The target was thioredoxin from Aeropyrum, a member of a family of small proteins that carry out thiol–disulfide exchange.

Target sequence: MWCSDRMGETVSGSLYQVARTLKDELLKIGDIISRRSSQILVDIDNENLPKVLSQHRVAVILFTAEWCGRCILMQDILTRIASRLFRDDIVFGRVDVDRAFSLAERYGVQHIPTTLIIVEGRVVDALVGSVSEEKLLERINRELTDIEKGGKRIAEKSK

The binder was a nanobody, with this starting sequence: QVQLVESGGGLVQAGGSLRLSCAASGSTSGIQNMGWYRQAPGKQRDFLAVIERDGSAYYADSVKGRFTISRDNAKNTAYLQMNSLKVEDTAVYYCAAGERSPSSRGYWGQGTQVTVSS

A model of the two together, with the target as the first chain:
Amino acid sequence: MWCSDRMGETVSGSLYQVARTLKDELLKIGDIISRRSSQILVDIDNENLPKVLSQHRVAVILFTAEWCGRCILMQDILTRIASRLFRDDIVFGRVDVDRAFSLAERYGVQHIPTTLIIVEGRVVDALVGSVSEEKLLERINRELTDIEKGGKRIAEKSK
Amino acid sequence: QVQLVESGGGLVQAGGSLRLSCAASGSTSGIQNMGWYRQAPGKQRDFLAVIERDGSAYYADSVKGRFTISRDNAKNTAYLQMNSLKVEDTAVYYCAAGERSPSSRGYWGQGTQVTVSS
């Protein structure tokens, strides 16, 4: 009995109460993690866009609609990238053009899916149509590399 | 504009099959994609399948292998063949369609109820 766990001790009544409390906390944490996995992409609209752009140096935003078949593929791709490229300075989001058409107009988005890469509030890349996960990740990493190398000096020279 | 009408819903026993139809009428020449979605009470609408004009089809993981989407472009109709139905497939099933133009809006049907009993 006392060798039933890695510490080789039998759980007493007071330890049982502590273990039950810890189990409850772990279940809450697991529920939170599950919900975060299903909500990796931030839903962006006119109300929250300024805050999202101010709080994140890089934003990768997919313009989509629920009826758009190719957009569903791109949404899955962006979700996978977001789960792999977990950084505090990047936000991955989506704009539903049926709910926030004015954002599509503001950014000149005339075709969905379209993925915008925004760095420090400025659109630096636009991928129109569906693209592979590899291509989208390459484009994101290119912009991250440019930031790390002091890309604004290079960009100013090439303007 | 485009109107979408779903049909073929009903009551079916678990393990059974149903075929849903979505007929589009009106100004249908621009329809590029047609898709199926469902919504159970108190839940968000779930994507199931979409089919492009060229016949390319895409499925949610939850229904791959059980559901098949097809379309008849001459009739402007999409179909959802649902096999091996489960109680958790109980929902209102919606058809949607999108036009070819990037500036156009999508269209939705009013839905058809599917109830799967054990």

The site lay around the target's Glu66–Cys68 loop, the following helix bearing Gly69, Arg70, Ile72 and Leu73, and a neighbouring loop containing Gln110–Ile112. Residues are numbered sequentially along each chain, without an antibody numbering scheme, and all mutations were in the binder. Every structure and binding outcome described here was computed, not measured.

## Mutant 1: positions 98, 103 and 106

The mutations p.Gly98Asp, p.Ser103Asn and p.Gly106Phe altered CDR3, where both glycines grazed the target's Trp67 and the serine had no steady contact. Following these changes, the complex showed impaired predicted binding. No reliable pose emerged; larger side chains may have crowded Trp67.

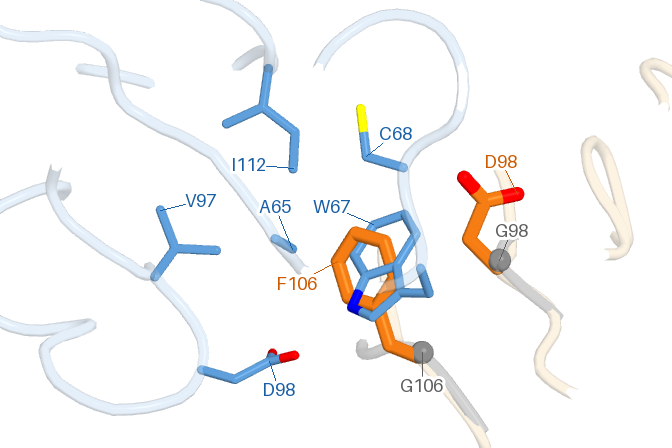
The mutations p.Gly106Phe and p.Gly98Asp near target Trp67 and Ile112, with old side chains gray, new ones orange and target residues blue. Dashes in these pictures mark polar contacts in a single prediction; the text goes by what most predictions agree on, which may be fewer bonds.

## Mutant 2: positions 33, 102 and 105

This mutant combined p.Asn33Tyr, p.Pro102Leu and p.Arg105Trp. Asn33, in CDR1, brushed the target's Trp67–Gly69; in CDR3, Pro102 rested against Gln110 and His111, and Arg105 skimmed Trp67. The mutations rendered the binder less potent in the prediction. Its placement became uncertain, and no single change could be blamed.

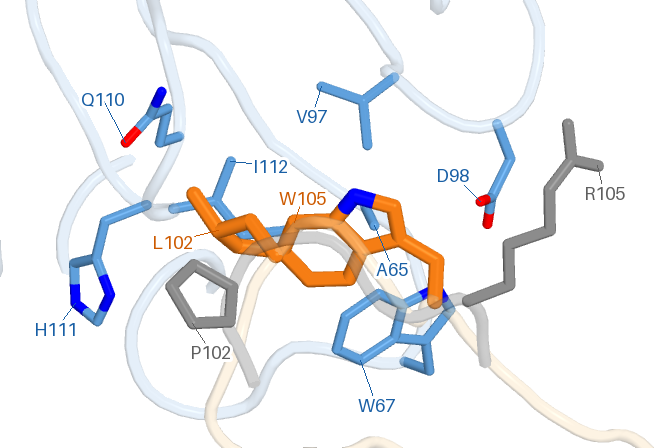
The mutations p.Pro102Leu and p.Arg105Trp with target Trp67, Gln110 and His111.

## Mutant 3: positions 58, 98 and 102

The mutations p.Tyr58Arg, p.Gly98Asp and p.Pro102Ser replaced a CDR2 ring lying on the target's Leu73, a glycine beside Trp67 and the proline against Gln110 and His111. In the calculation, they appeared to compromise binding. No dependable pose was found, possibly because polar side chains had replaced nonpolar packing surfaces.

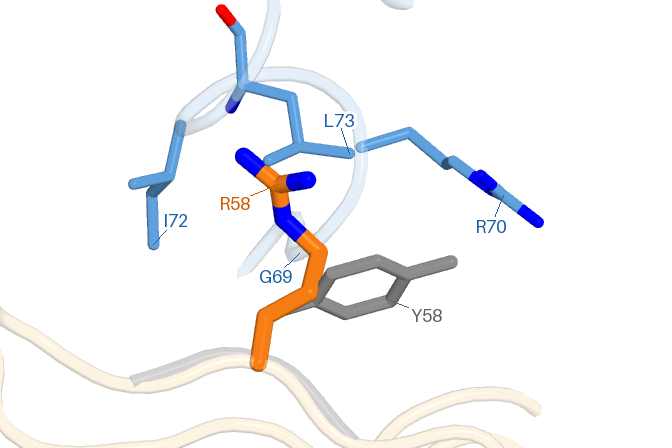
The mutation p.Tyr58Arg with target Gly69, Arg70, Ile72 and Leu73.

## Mutant 4: position 105

Alone, p.Arg105Ser shortened a side chain that only skimmed the target's Trp67. As a result, predicted affinity decreased. The pose became unreliable, which the loss of so slight a contact did not explain.

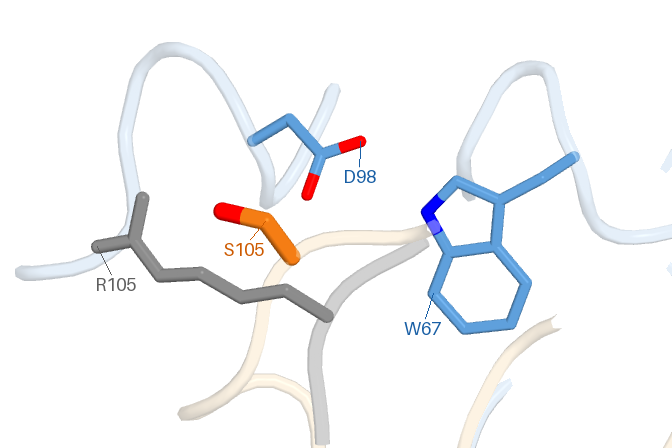
The mutation p.Arg105Ser with target Trp67 and Asp98.

## Mutant 5: position 33

The single mutation p.Asn33Leu replaced the amide that brushed the target's Trp67–Gly69. Carrying it, the modelled complex appeared less stable than that of the working design. No clear pose remained. Leucine's side chain cannot form hydrogen bonds, so the result suggested a preference for polarity here.

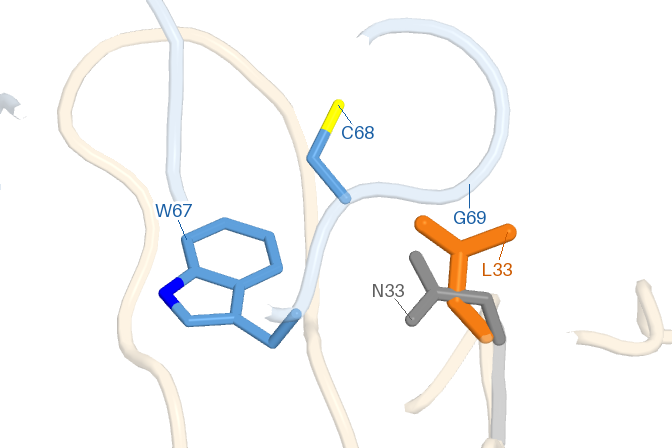
The mutation p.Asn33Leu with target Trp67, Cys68 and Gly69.

## Mutant 6: positions 58, 102 and 106

The mutations p.Tyr58Val, p.Pro102Gln and p.Gly106Phe changed residues touching the target's Leu73, Gln110–His111 and, faintly, Trp67, respectively. Following them, predicted binding was impaired. The binder could not be placed with confidence; valine may have been too short to cover Leu73, although its effect was not isolated.

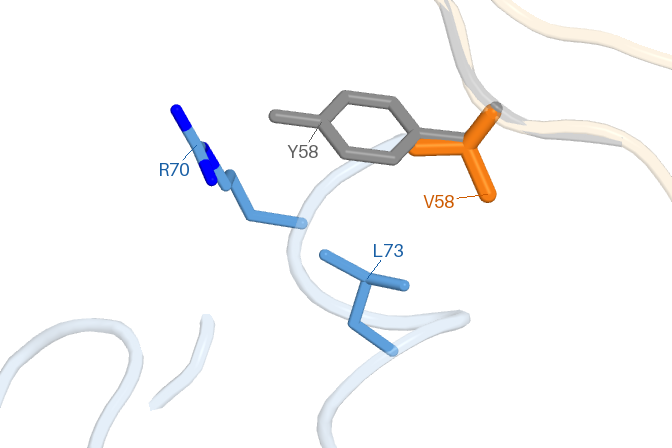
The mutation p.Tyr58Val with target Arg70 and Leu73.

## Mutant 7: positions 33, 50 and 97

This mutant carried p.Asn33Met, p.Val50Arg and p.Ala97Pro. Val50, in CDR2, sat against the target's Gly69, while Asn33 brushed Trp67–Gly69 and Ala97 grazed Trp67. The changes made the binder less potent in the model. No trustworthy pose resulted. A long, positive arginine may have fitted poorly beside the target's Gly69 and Arg70.

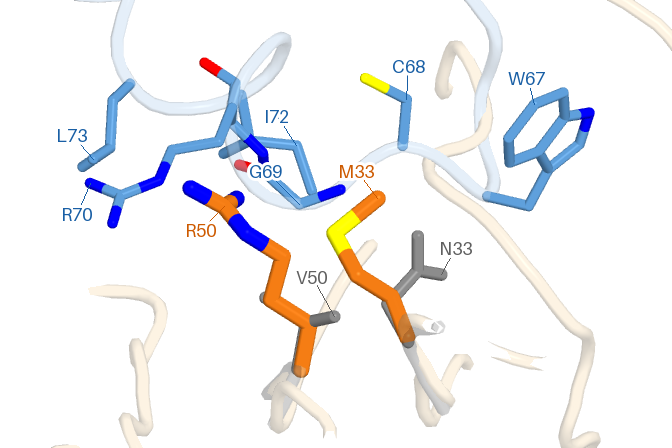
The mutations p.Val50Arg and p.Asn33Met with target Trp67, Cys68, Gly69 and Arg70.

## Mutant 8: positions 101, 102 and 103

The mutations p.Ser101Thr, p.Pro102Val and p.Ser103Arg altered consecutive CDR3 residues. Neither serine had a steady contact, and the proline lay against the target's Gln110 and His111. In the calculation, the trio appeared to boost binding greatly, and it became the working design.

Val102 nestled among the target's Val97, Phe101, Ala104, Val109 and Gln110, forming a backbone hydrogen bond with Gln110. Thr101 lightly touched Trp67 and Gln110–Ile112, and Arg103 grazed Phe101 and Glu105. Elsewhere, the binder's Arg100 paired its backbone with that of Ile112, and Arg45 formed a salt bridge with Glu66. Valine offers both a compact nonpolar side chain and the backbone NH that proline lacks, which plausibly helped, although credit belonged to the set.

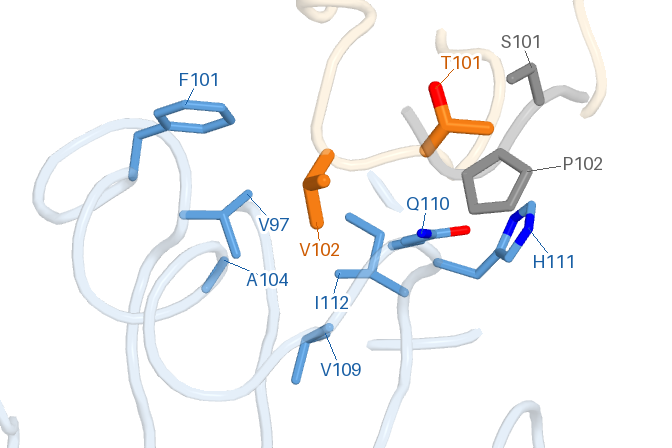
The mutations p.Pro102Val and p.Ser101Thr with target Val97, Phe101, Ala104 and Val109–Ile112.

## Mutant 9: positions 33, 101 and 102

The mutations p.Asn33Ser, p.Thr101Ser and p.Val102Gly trimmed three residues. Asn33 now hydrogen-bonded to the target's Trp67 backbone, Thr101 made light contacts, and Val102 filled the hydrophobic patch. As a result, predicted affinity fell. The pose shifted, neither serine kept a steady contact, and Gly102 merely grazed Gln110 and His111. The binder's Ala96 gained contact with Trp67, but the backbone bonds to Gln110 and Ile112 disappeared, suggesting that CDR3 had lost its anchor.

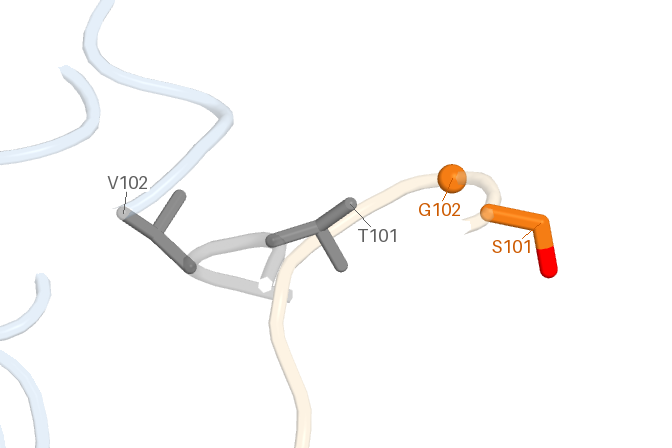
The mutations p.Val102Gly and p.Thr101Ser, with no target residue near enough to be drawn.

## Mutant 10: positions 50, 104 and 105

The conservative mutations p.Val50Ile, p.Ser104Asn and p.Arg105Lys changed the valine against the target's Gly69 and two residues skimming Trp67. Carrying them, the modelled complex appeared far less stable than that of the working design. No reliable pose survived. Space over Gly69 may have been tight, but the cause remained unresolved.

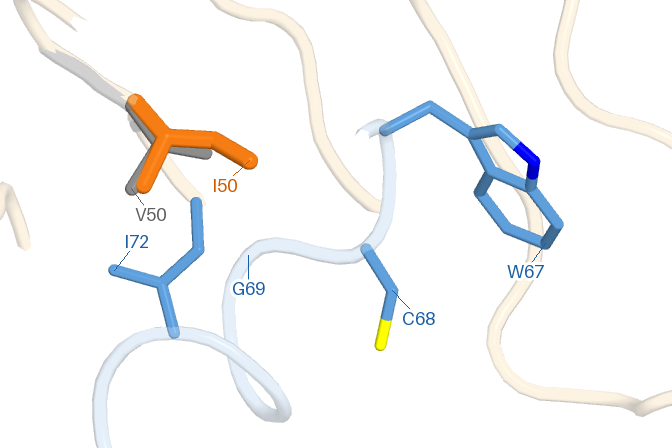
The mutation p.Val50Ile with target Trp67, Cys68, Gly69 and Ile72.

## Mutant 11: positions 58, 99 and 101

This mutant combined p.Tyr58Phe, p.Glu99Gln and p.Thr101Val. Tyr58 lay on the target's Leu73, Glu99 grazed Trp67, and Thr101 brushed Trp67 and Gln110–Ile112. Following these mutations, the complex showed improved predicted binding, and all three were carried forward.

Phe58 contacted Arg70 as well as Leu73, while Gln99 and Val101 remained peripheral. In the binder's framework, Tyr37 gained packing against Trp67 and a hydrogen bond to the Gly69 backbone, and Phe47 reached Gly69. The Asn33 hydrogen bond and Arg45 salt bridge were lost. Removing two hydroxyls and a charge may have let the surfaces settle together more closely.

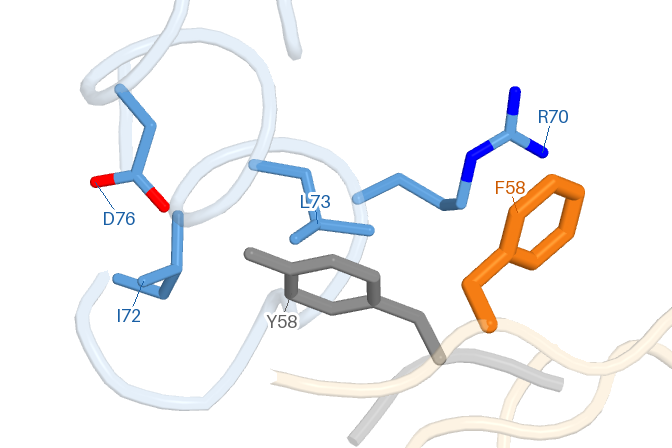
The mutation p.Tyr58Phe with target Arg70, Ile72, Leu73 and Asp76.

## Mutant 12: position 33

The lone mutation p.Asn33Glu replaced a residue that by now only grazed the target's Trp67. It rendered the binder far more potent in the prediction and joined the working design.

Glu33 lay against Cys68 and hydrogen-bonded to the backbone of Gly69 and Arg70. The binder's Arg45 regained its salt bridge with Glu66, Tyr37 reached Ile72, and Arg100 packed against Trp67. The first turn of a helix exposes NH groups and carries a partial positive charge, so glutamate probably capped it. Asparagine and serine are shorter and neutral, and leucine, methionine and tyrosine likewise offer no carboxylate.

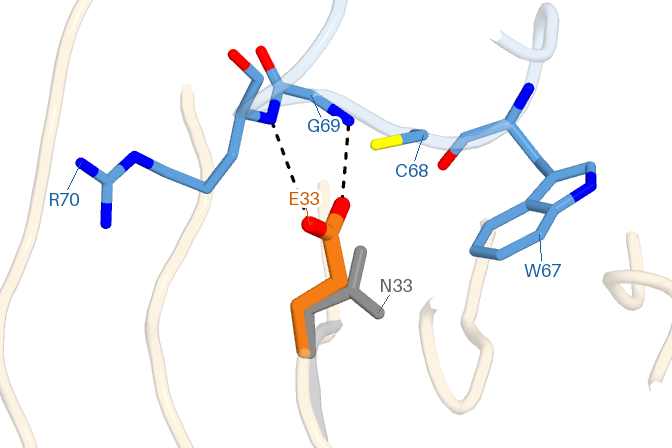
The mutation p.Asn33Glu with target Trp67, Cys68, Gly69 and Arg70.

## Mutant 13: positions 58, 98 and 102

The mutations p.Phe58Tyr, p.Gly98Tyr and p.Val102Trp enlarged the ring on the target's Arg70 and Leu73, the glycine beside Trp67 and the valine in the hydrophobic patch. In the calculation, they appeared to compromise binding severely.

The pose shifted. Tyr98 packed against Trp67, Cys68 and Ile112 and hydrogen-bonded to the Ile112 backbone, but Tyr58 lost Arg70, and Trp102 only brushed Gln110 and His111. The binder's Tyr37 also lost its hold on Trp67. The added bulk probably displaced more useful contacts than it created.

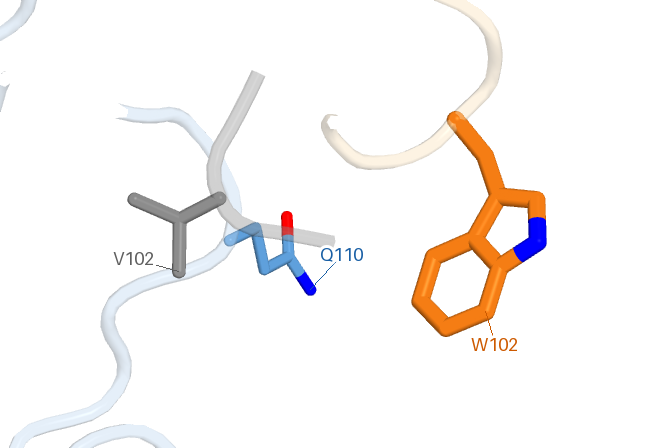
The mutation p.Val102Trp with target Gln110.

## Mutant 14: positions 50, 99 and 104

This mutant carried p.Val50Pro, p.Gln99Leu and p.Ser104Lys. Val50 lay against the target's Gly69 and Arg70, and the other two residues grazed Trp67. As a result of the changes, predicted affinity dropped sharply.

Pro50 retained only Gly69, Leu99 still grazed Trp67, and Lys104 had no steady contact. The binder's Tyr37 lost Gly69 and Ile72, Phe47 lost Leu73, and Arg100 came close to the like-charged Arg70. Proline may have distorted the strand facing the target's helix.

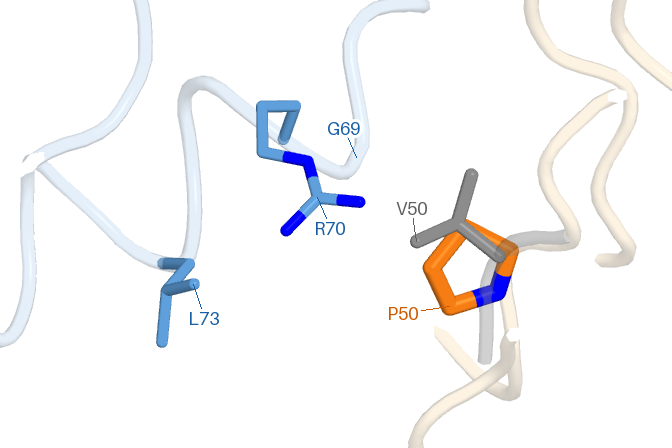
The mutation p.Val50Pro with target Gly69, Arg70 and Leu73.

## Mutant 15: positions 33, 102 and 106

The mutations p.Glu33Val, p.Val102Ser and p.Gly106Lys replaced the glutamate bonded to the target's Gly69 and Arg70, the valine in the hydrophobic patch and a glycine skimming Trp67. Carrying them, the modelled complex appeared much less stable than that of the working design. No credible pose remained, probably because the helix cap and hydrophobic anchor were removed together.

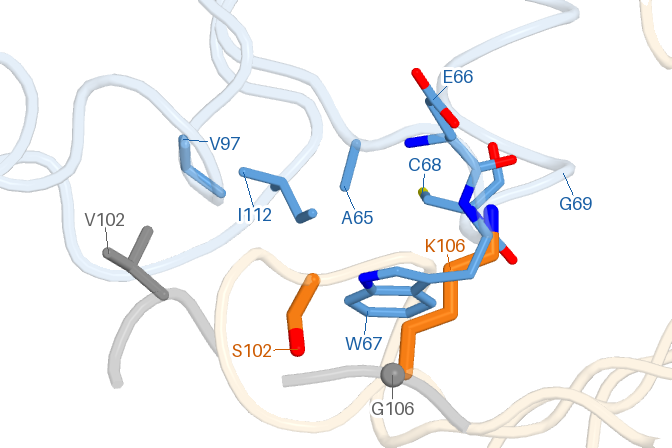
The mutations p.Val102Ser and p.Gly106Lys with target Trp67, Val97 and Ile112.

## Mutant 16: position 105

The single mutation p.Arg105Pro replaced a residue lightly touching the target's Trp67 and Asp98. Following it, predicted binding was essentially unchanged, and the working design was kept. Pro105 made no steady contact, so arginine's contacts seemed dispensable here. They did not explain why serine had fared worse in the starting design.

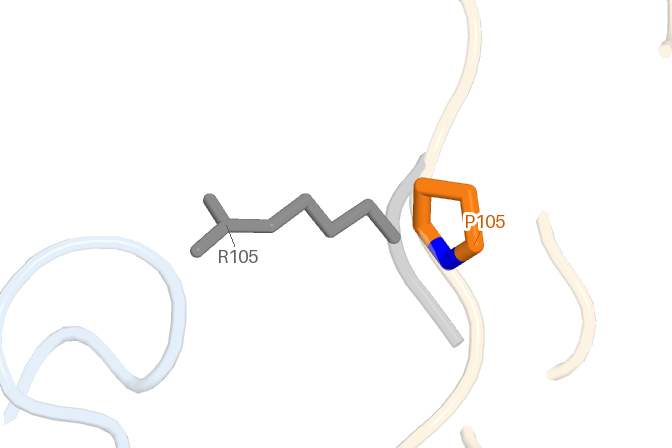
The mutation p.Arg105Pro, with no target residue near enough to be drawn.

## The design and its target

The best design was mutant 12, with a confidently modelled interface and far better predicted binding than the start. It carried p.Asn33Glu, p.Tyr58Phe, p.Glu99Gln, p.Ser101Val, p.Pro102Val and p.Ser103Arg.

Final sequence: QVQLVESGGGLVQAGGSLRLSCAASGSTSGIQEMGWYRQAPGKQRDFLAVIERDGSAFYADSVKGRFTISRDNAKNTAYLQMNSLKVEDTAVYYCAAGQRVVRSRGYWGQGTQVTVSS

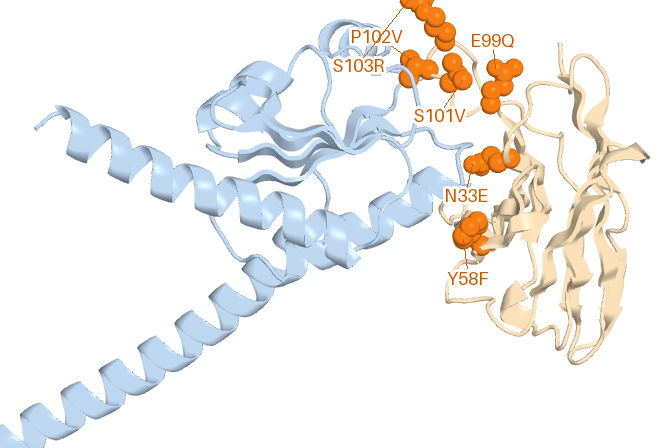
The final complex, with the target pale blue, the binder pale orange and side chains differing from the start as orange spheres.

The predictions favored glutamate at binder position 33, against the start of the target's helix, the only gain traced to a single mutation. They also favored a compact hydrophobic residue at 102, where valine met the target's Val97, Phe101, Ala104 and Val109, while the backbones of binder residues 100 and 102 paired with Ile112 and Gln110. Valine at 50 and phenylalanine at 58 covered the helix, supported by the framework's Tyr37 and Phe47, and Trp108 lay against the target's Glu66 and Trp67. The binder's Arg45, Glu52 and Arg103 formed salt bridges with Glu66, Arg70 and Glu105, respectively.

The predictions disfavored nonpolar residues at 33, tiny, polar or bulky ones at 102, replacement of Val50, and side chains added at Gly98 or Gly106, although most of these changes were tested only in combination.